# Design review: a minibinder against a Bacillota mRNA interferase

The starting design is a helical minibinder of 63 residues, and its target is an mRNA interferase from Bacillota.

Starting design: MSEEEKEQQKRAAEFFDLLYDAIENAKSSSQKEKLLDLHDEVMENGKTPTPEDIEELKKIANE

Target: MKSKGEEYMIFHVERGEIYLANLDPVVGSEQGGVRPVLILQNNVGNFYSDTTIIASMTSLLRHKKQIPTHFVVLARDELIRDSIVLLEQIRTISKLRLIKKIGQLSIEEMNALNKCLFVSMGINMP

Structure prediction before any mutation:
Amino acid sequence: MKSKGEEYMIFHVERGEIYLANLDPVVGSEQGGVRPVLILQNNVGNFYSDTTIIASMTSLLRHKKQIPTHFVVLARDELIRDSIVLLEQIRTISKLRLIKKIGQLSIEEMNALNKCLFVSMGINMP
Amino acid sequence: MSEEEKEQQKRAAEFFDLLYDAIENAKSSSQKEKLLDLHDEVMENGKTPTPEDIEELKKIANE
Repeated sequence: MKSKGEEYMIFHVERGEIYLANLDPVVGSEQGGVRPVLILQNNVGNFYSDTTIIASMTSLLRHKKQIPTHFVVLARDELIRDSIVLLEQIRTISKLRLIKKIGQLSIEEMNALNKCLFVSMGINMP
Repeated sequence: MSEEEKEQQKRAAEFFDLLYDAIENAKSSSQKEKLLDLHDEVMENGKTPTPEDIEELKKIANE
């Protein structure tokens, strides 16, 4: 895939993993800088694509207002602050933006998060 | 990715590897508090770590 002569930070990612990612440059009100992101893309896509789909995360310490598309993730591993996944802030990004895996959600947590994702995407599921 | 973007990516990886190691190995509550403050400053303000941020980190870690 990539040449041996170059050192690349290309990760094998799976849905539910939390990474630090560099989201700069941005335009307007987009969330930028180095931030935690949750991998949302299905694992077939994660295996074959140079891109993945993420939702941005922010800490609860900064978050004044919660809306139905926000999902709380308690601190774990290298995610040292209780955080919120912002399911209204979904992006496709290059895997080259990924810096470091810092945590992961459980299957149960991802199942609960899917309900918020359906709200964000306008999907009415029974 | 430009050469500048590659350099920024390497610096960010170095910064956070050093930071998490320093937090884990902090020798005092004062040192740990300074390291957590640095973490929050970088993470909450949406900045990309600079060479100056790495030097500050190393200074705190060696206190």

The binder's first helix lays A12, F16 and Y20 across a largely hydrophobic strand surface formed by target L20, V34, I99 and I102. Binder Q9 hydrogen-bonds to the backbone of target L96, R97 and L98, and binder D17 pairs with target K100. On the second helix, M43 rests against target L20 and P36, while D40 and E44 form salt bridges with target R81 and R62, respectively.

All complexes here are modeled, and all outcomes are predicted rather than measured. Each candidate is made from and compared with the parent, the best design up to that point. Mutations are always in the binder.

## Q9→F + H39→L

Predicted affinity after Q9→F + H39→L falls sharply relative to the parent. The candidate cannot be placed on the target with confidence. Phenylalanine cannot make the side-chain hydrogen bonds of binder Q9, and leucine replaces a histidine lying against target I80, so either mutation could be responsible.

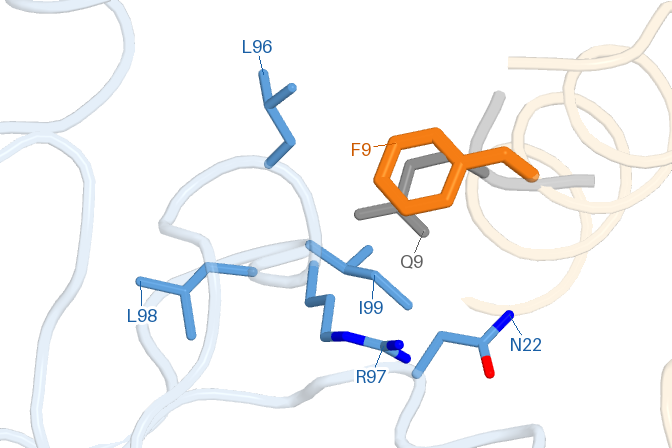
Q9→F beside target N22 and L96 to I99, with the old side chain gray, the new one orange and target residues blue. In every panel, a dashed line is a polar contact in that particular model; the text goes by what most predictions agree on, which may be fewer bonds.

## M1→I + I23→Y

The consequence of M1→I + I23→Y is weaker predicted binding. Isoleucine keeps the contact with target L96, but tyrosine finds no stable partner. Elsewhere, binder Q9 loses hydrogen bonds, binder A12 leaves target I99, and binder D17 approaches the like-charged target E78, suggesting a less well seated first helix.

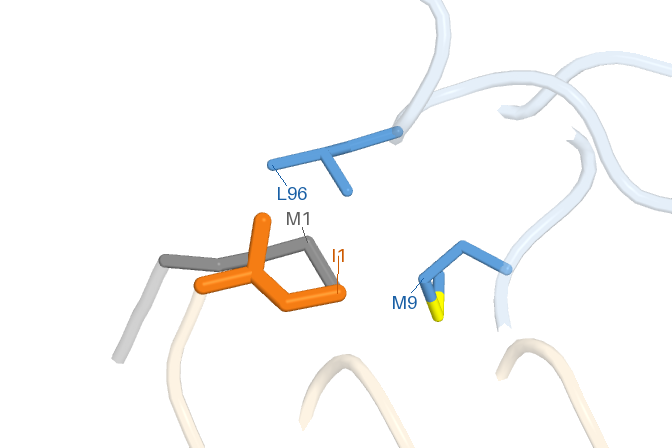
M1→I with target M9 and L96.

## M43→V

The bottom line on M43→V is poorer predicted binding. Methionine reaches from the second helix to both target L20 and P36, whereas valine meets only P36. The branched side chain is probably too short to cover this hydrophobic patch.

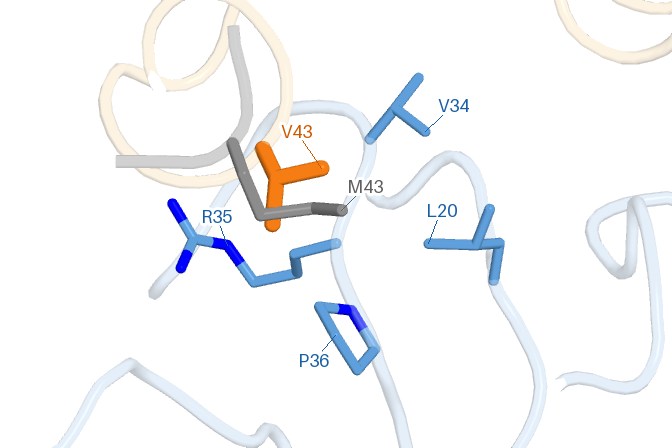
M43→V with target L20, V34, R35 and P36.

## G46→N

Modeled affinity is roughly maintained after G46→N. This loop glycine only grazes the target; asparagine settles against target G32, and binder Y20 gains a hydrogen bond to the backbone of target E78. These additions bring no clear benefit, and the parent stays.

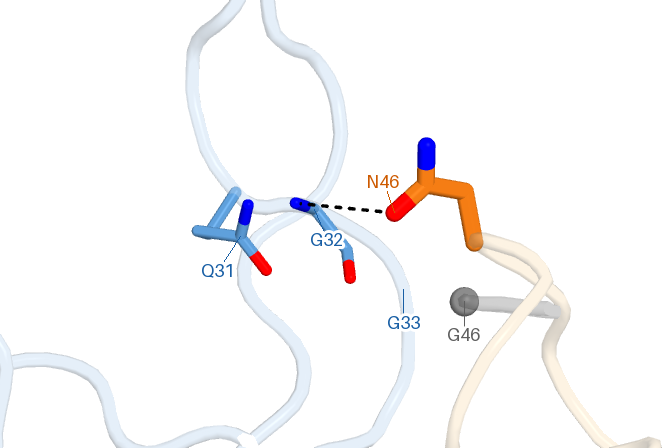
G46→N with target Q31, G32 and G33.

## Y20→F

Y20→F results in stronger predicted binding. The ring keeps its contacts with target L20, E78, K100 and I102 and adds I80. Without the hydroxyl, it likely fits better among these hydrophobic side chains and the nonpolar stems of the charged ones. This candidate becomes the parent.

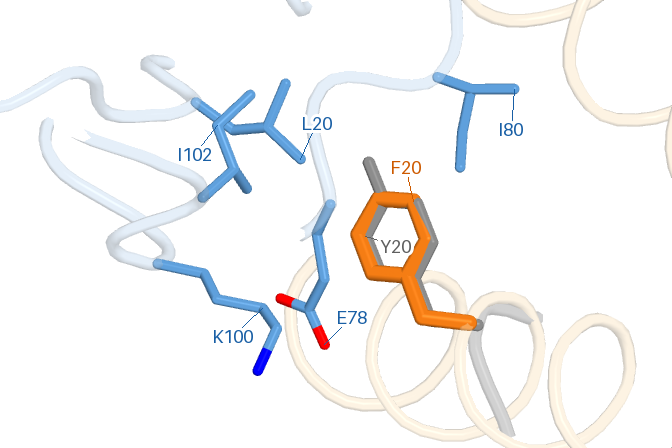
Y20→F with target L20, E78, I80, K100 and I102.

## F16→Y + E44→K

The verdict on F16→Y + E44→K is much poorer predicted binding. Binder position 16 loses target V34, and binder F20 and M43 both lose target L20. Lysine also gives up the salt bridge to target R62, whose charge it shares. Disturbed packing and charge reversal may both contribute.

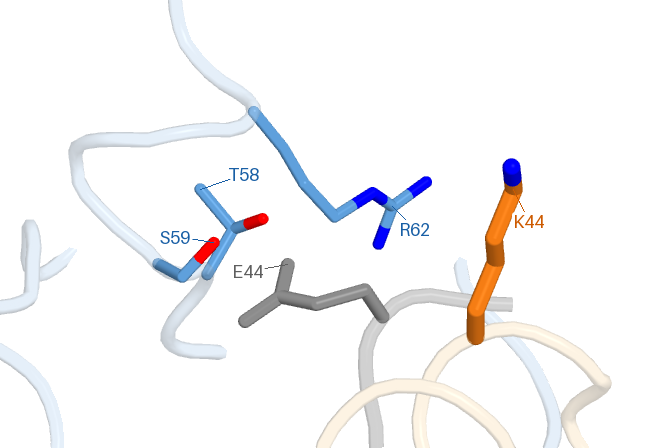
E44→K with target T58, S59 and R62.

## Q9→T + E44→S

Computed affinity decreases with Q9→T + E44→S. Threonine hydrogen-bonds to target N22 instead of the backbone of L96 and L98, while serine trades the salt bridge with target R62 for a backbone hydrogen bond. Binder A12 also loses target I99, and a new contact between binder L36 and target I80 apparently fails to compensate.

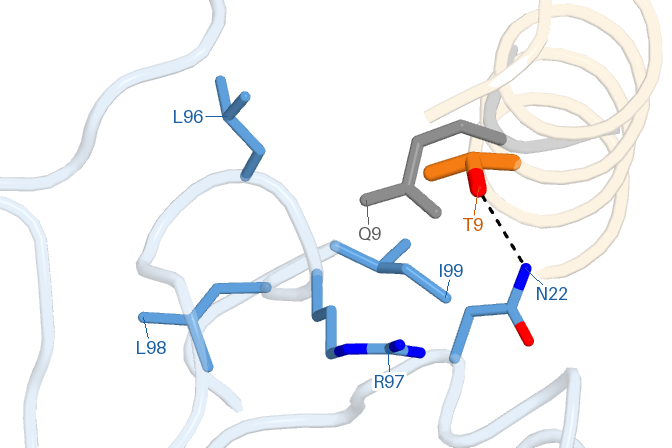
Q9→T with target N22 and L96 to I99.

## Q9→M + T48→V

The effect of Q9→M + T48→V is stronger predicted binding. Methionine exchanges hydrogen bonds to the target backbone for packing against target N22, R97 and I99. Valine, in the binder's loop, drops a hydrogen bond to target D24 and only brushes N22 and V34. The methionine packing is a plausible cause, though neither mutation is tested alone. Both carry forward.

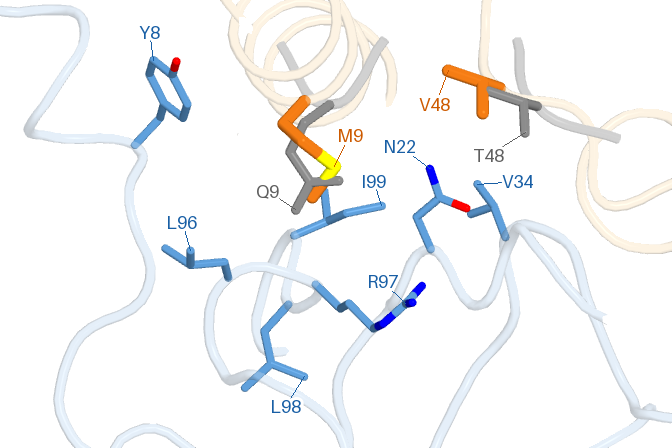
Q9→M + T48→V with target residues including N22, V34, R97 and I99.

## F20→Y

F20→Y comes out with far poorer predicted binding. Restoring the hydroxyl costs the contacts with target I80 and K100. Phenylalanine now beats tyrosine in two backgrounds, supporting the idea that this site prefers a ring without a polar tip.

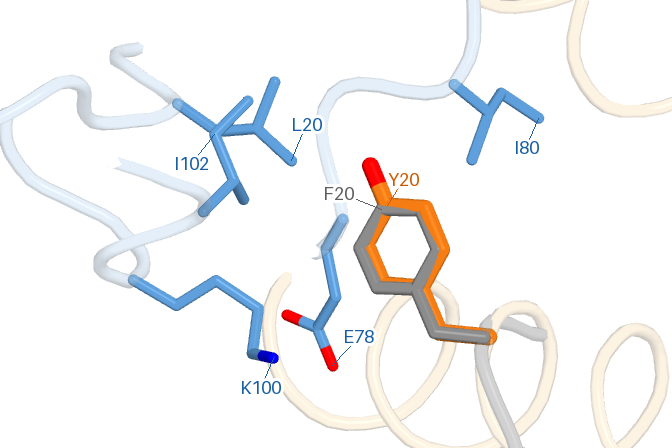
F20→Y with target L20, E78, I80, K100 and I102.

## K10→Y + F20→Q + L36→W

Expected affinity drops steeply following K10→Y + F20→Q + L36→W. No reliable bound arrangement emerges. Binder K10 and L36 only skim the target in the parent, so losing the well-packed F20 ring is the natural suspect, although the added bulk of tyrosine or tryptophan could also interfere.

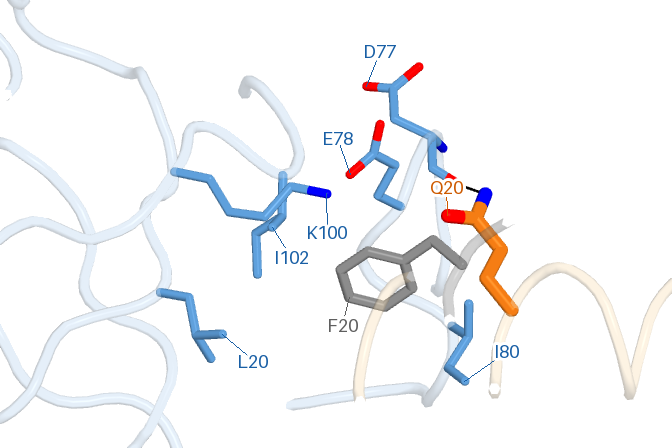
F20→Q with target L20, D77, E78, I80, K100 and I102.

## M9→I + K10→L + E44→L

M9→I + K10→L + E44→L leads to weaker predicted binding. Isoleucine keeps methionine's partners, binder L10 makes no lasting contact, and binder L44 meets target R62 through a backbone hydrogen bond. Binder L36 and V48 even gain packing, so the contacts offer no clear explanation. Removing the negative charge near R62 may matter.

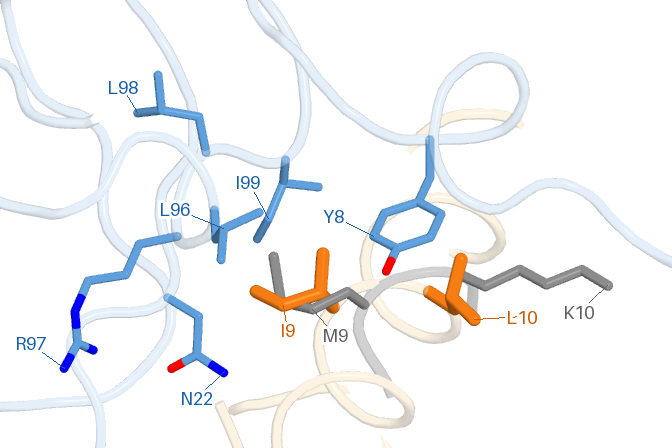
M9→I + K10→L with target Y8, N22 and L96 to I99.

## A12→Y + F16→L

The bottom line on A12→Y + F16→L is much poorer modeled binding. Tyrosine reaches target V34 as leucine lets go of it, and the binder shifts. Binder F20 loses target L20 and I102, and binder G46 loses its backbone hydrogen bond with target V34. Moving bulk along the helix seems to unseat the interface.

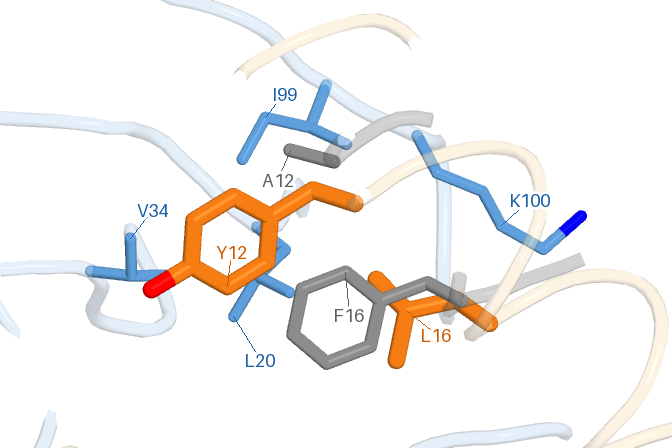
A12→Y + F16→L with target L20, V34, I99 and K100.

## K10→Y + A12→V

Against the parent, predicted affinity decreases greatly with K10→Y + A12→V. Tyrosine gains packing against target G5 and Y8, and valine retains target I99, so the contacts do not explain the loss. Binder position 12 may have little room for anything larger than alanine.

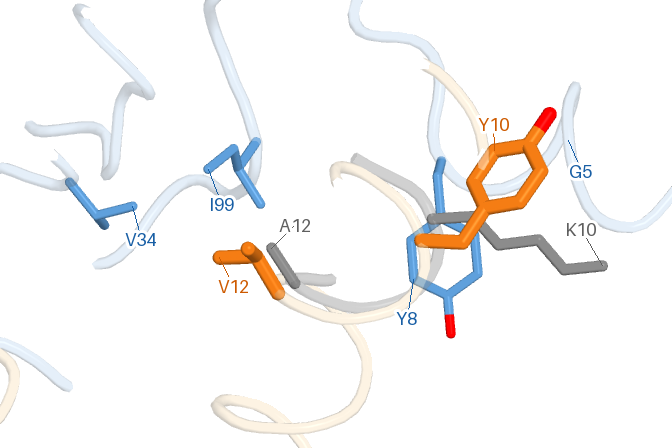
K10→Y + A12→V with target G5, Y8, V34 and I99.

## K6→F + F20→R + G46→V

The consequence of K6→F + F20→R + G46→V is greatly weakened predicted binding. Arginine forms a salt bridge with target E78, but abandons the hydrophobic contacts and sits near the positive target K100. Valine touches target G32 and loses glycine's backbone bond to V34, while binder F6 stays unengaged. The new charge pair appears a poor exchange for these losses.

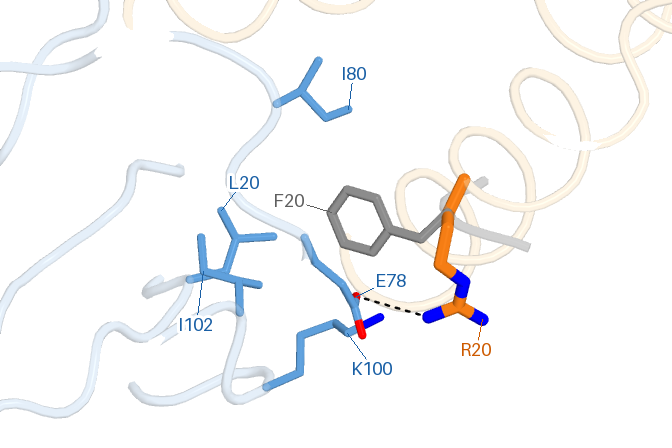
F20→R with target L20, E78, I80, K100 and I102.

## K6→R + E24→R + E56→K

The verdict on K6→R + E24→R + E56→K is improved predicted binding. None of the original residues holds a steady contact. Now binder R24, one helical turn from F20, forms a salt bridge with target E78; binder R6 just reaches target E6; and K56, on the binder's third helix, remains free. Engaging E78 while keeping the ring may explain the gain, as may the more positive overall charge. All three mutations enter the parent.

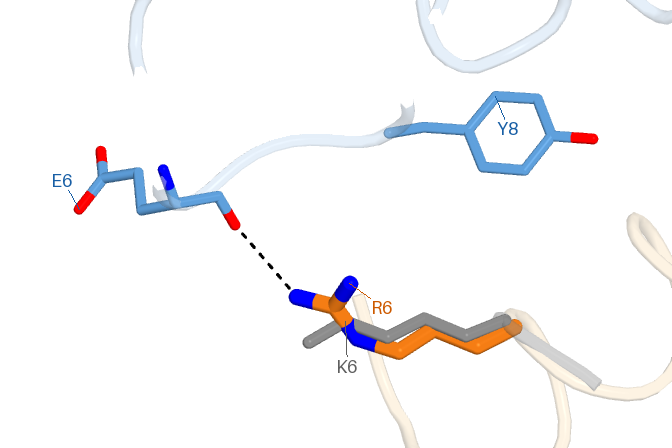
K6→R with target E6 and Y8.

## A12→P + F20→A

Computed affinity falls far below the parent's after A12→P + F20→A. Alanine keeps none of the ring's contacts. Proline touches target V34 and I99 but may distort the first helix. Losses spread along the binder: M1, M9 and R24 part from target L96, N22 and E78, respectively.

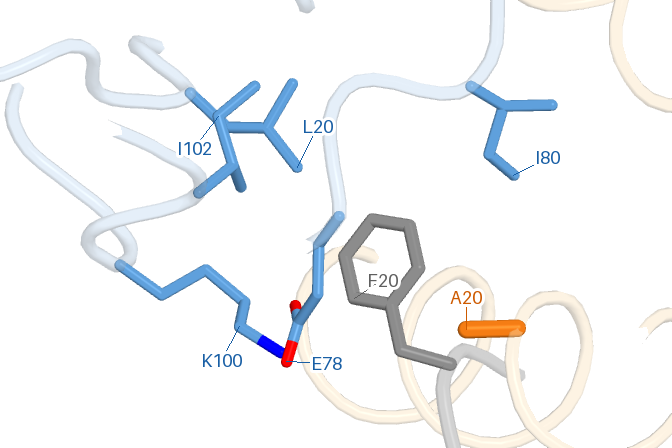
F20→A with target L20, E78, I80, K100 and I102.

## D17→L

D17→L results in much weaker predicted binding. Aspartate both lies against target K100 and forms a salt bridge with it, whereas leucine makes only glancing contact. As the sole mutation, it gives good reason to think this charge pair is important.

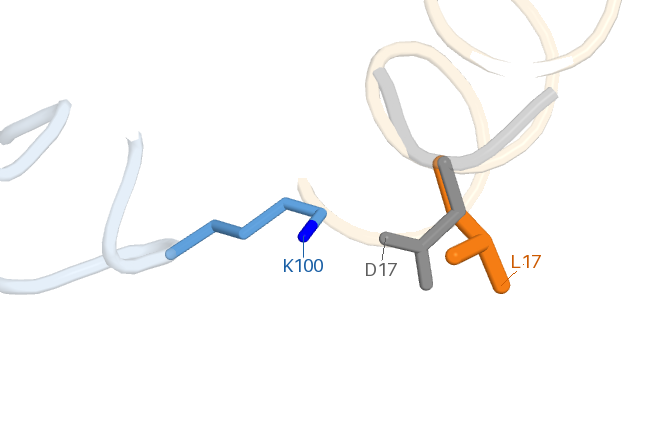
D17→L with target K100.

## A13→S + E44→D

A13→S + E44→D comes out with poorer predicted binding. Serine, like alanine, hardly meets target I99. Aspartate still touches target R62 but no longer forms the salt bridge, suggesting that reach matters as well as charge. Serine's lower helix propensity could also contribute.

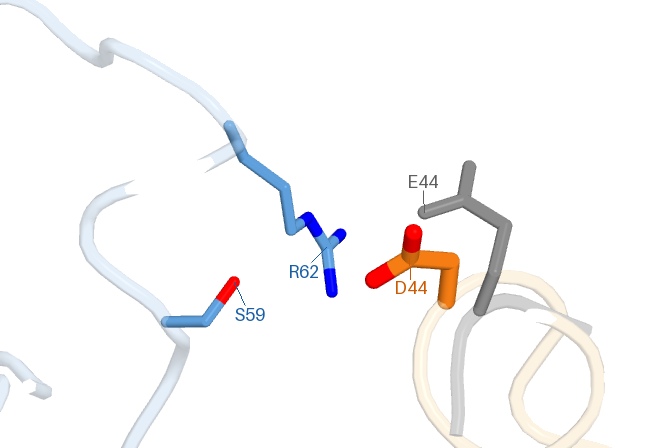
E44→D with target S59 and R62.

## F20→L + E44→S + V48→L

Modeled affinity declines following F20→L + E44→S + V48→L. Leucine at binder position 20 retains only target E78, and serine loses the salt bridge to target R62. Binder L48 fits more closely against target N22 and V34, but apparently not enough to offset those losses.

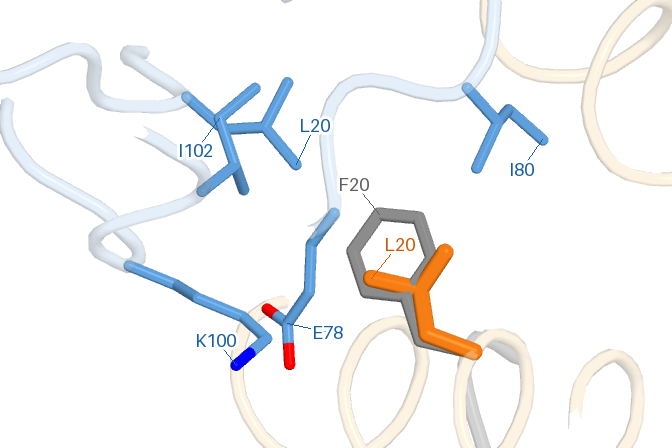
F20→L with target L20, E78, I80, K100 and I102.

## K6→R + Q9→M + Y20→F + E24→R + T48→V + E56→K

The best design overall carries these six mutations. It is predicted to bind far better than the starting design, and its interface is modeled with confidence.

Final design: MSEEEREQMKRAAEFFDLLFDAIRNAKSSSQKEKLLDLHDEVMENGKVPTPEDIEKLKKIANE

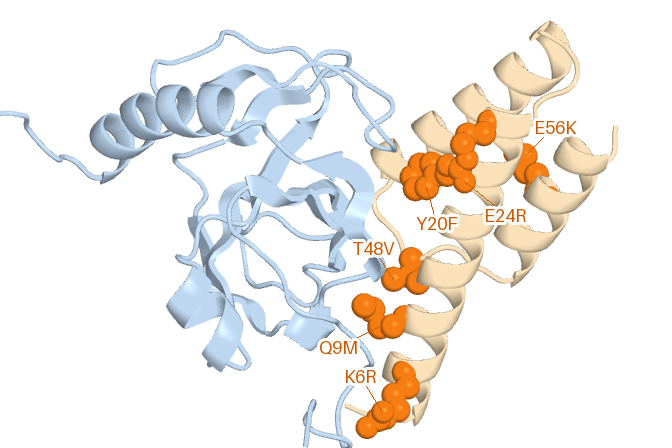
The final complex, with the target pale blue, the binder pale orange and side chains that differ from the start as orange spheres.

## What this target wants from a binder

The predictions favor a hydrophobic center, with binder F16, F20 and M43 gathered around target L20. Phenylalanine at binder position 20 outperforms tyrosine directly, and every combination that removes it fares worse. Position 43 does better with methionine's reach than with valine. Beside target I99, the favored binder residues are a flexible, nonpolar M9 and a small A12, though that evidence comes from combined mutations.

Around this center, the models favor complementary charges. Binder D17 opposite target K100 has the clearest support. Glutamate at binder position 44 suits target R62, and arginine at position 24 suits target E78, although neither is tested alone. The pairing of binder D40 with target R81 persists but is never varied.

The changes to avoid, on these predictions, are polar or smaller replacements for the binder's central phenylalanines, extra bulk at position 12, and removing or shortening the acids that face target K100 and R62. New peripheral contacts do not rescue the candidates that give up central packing.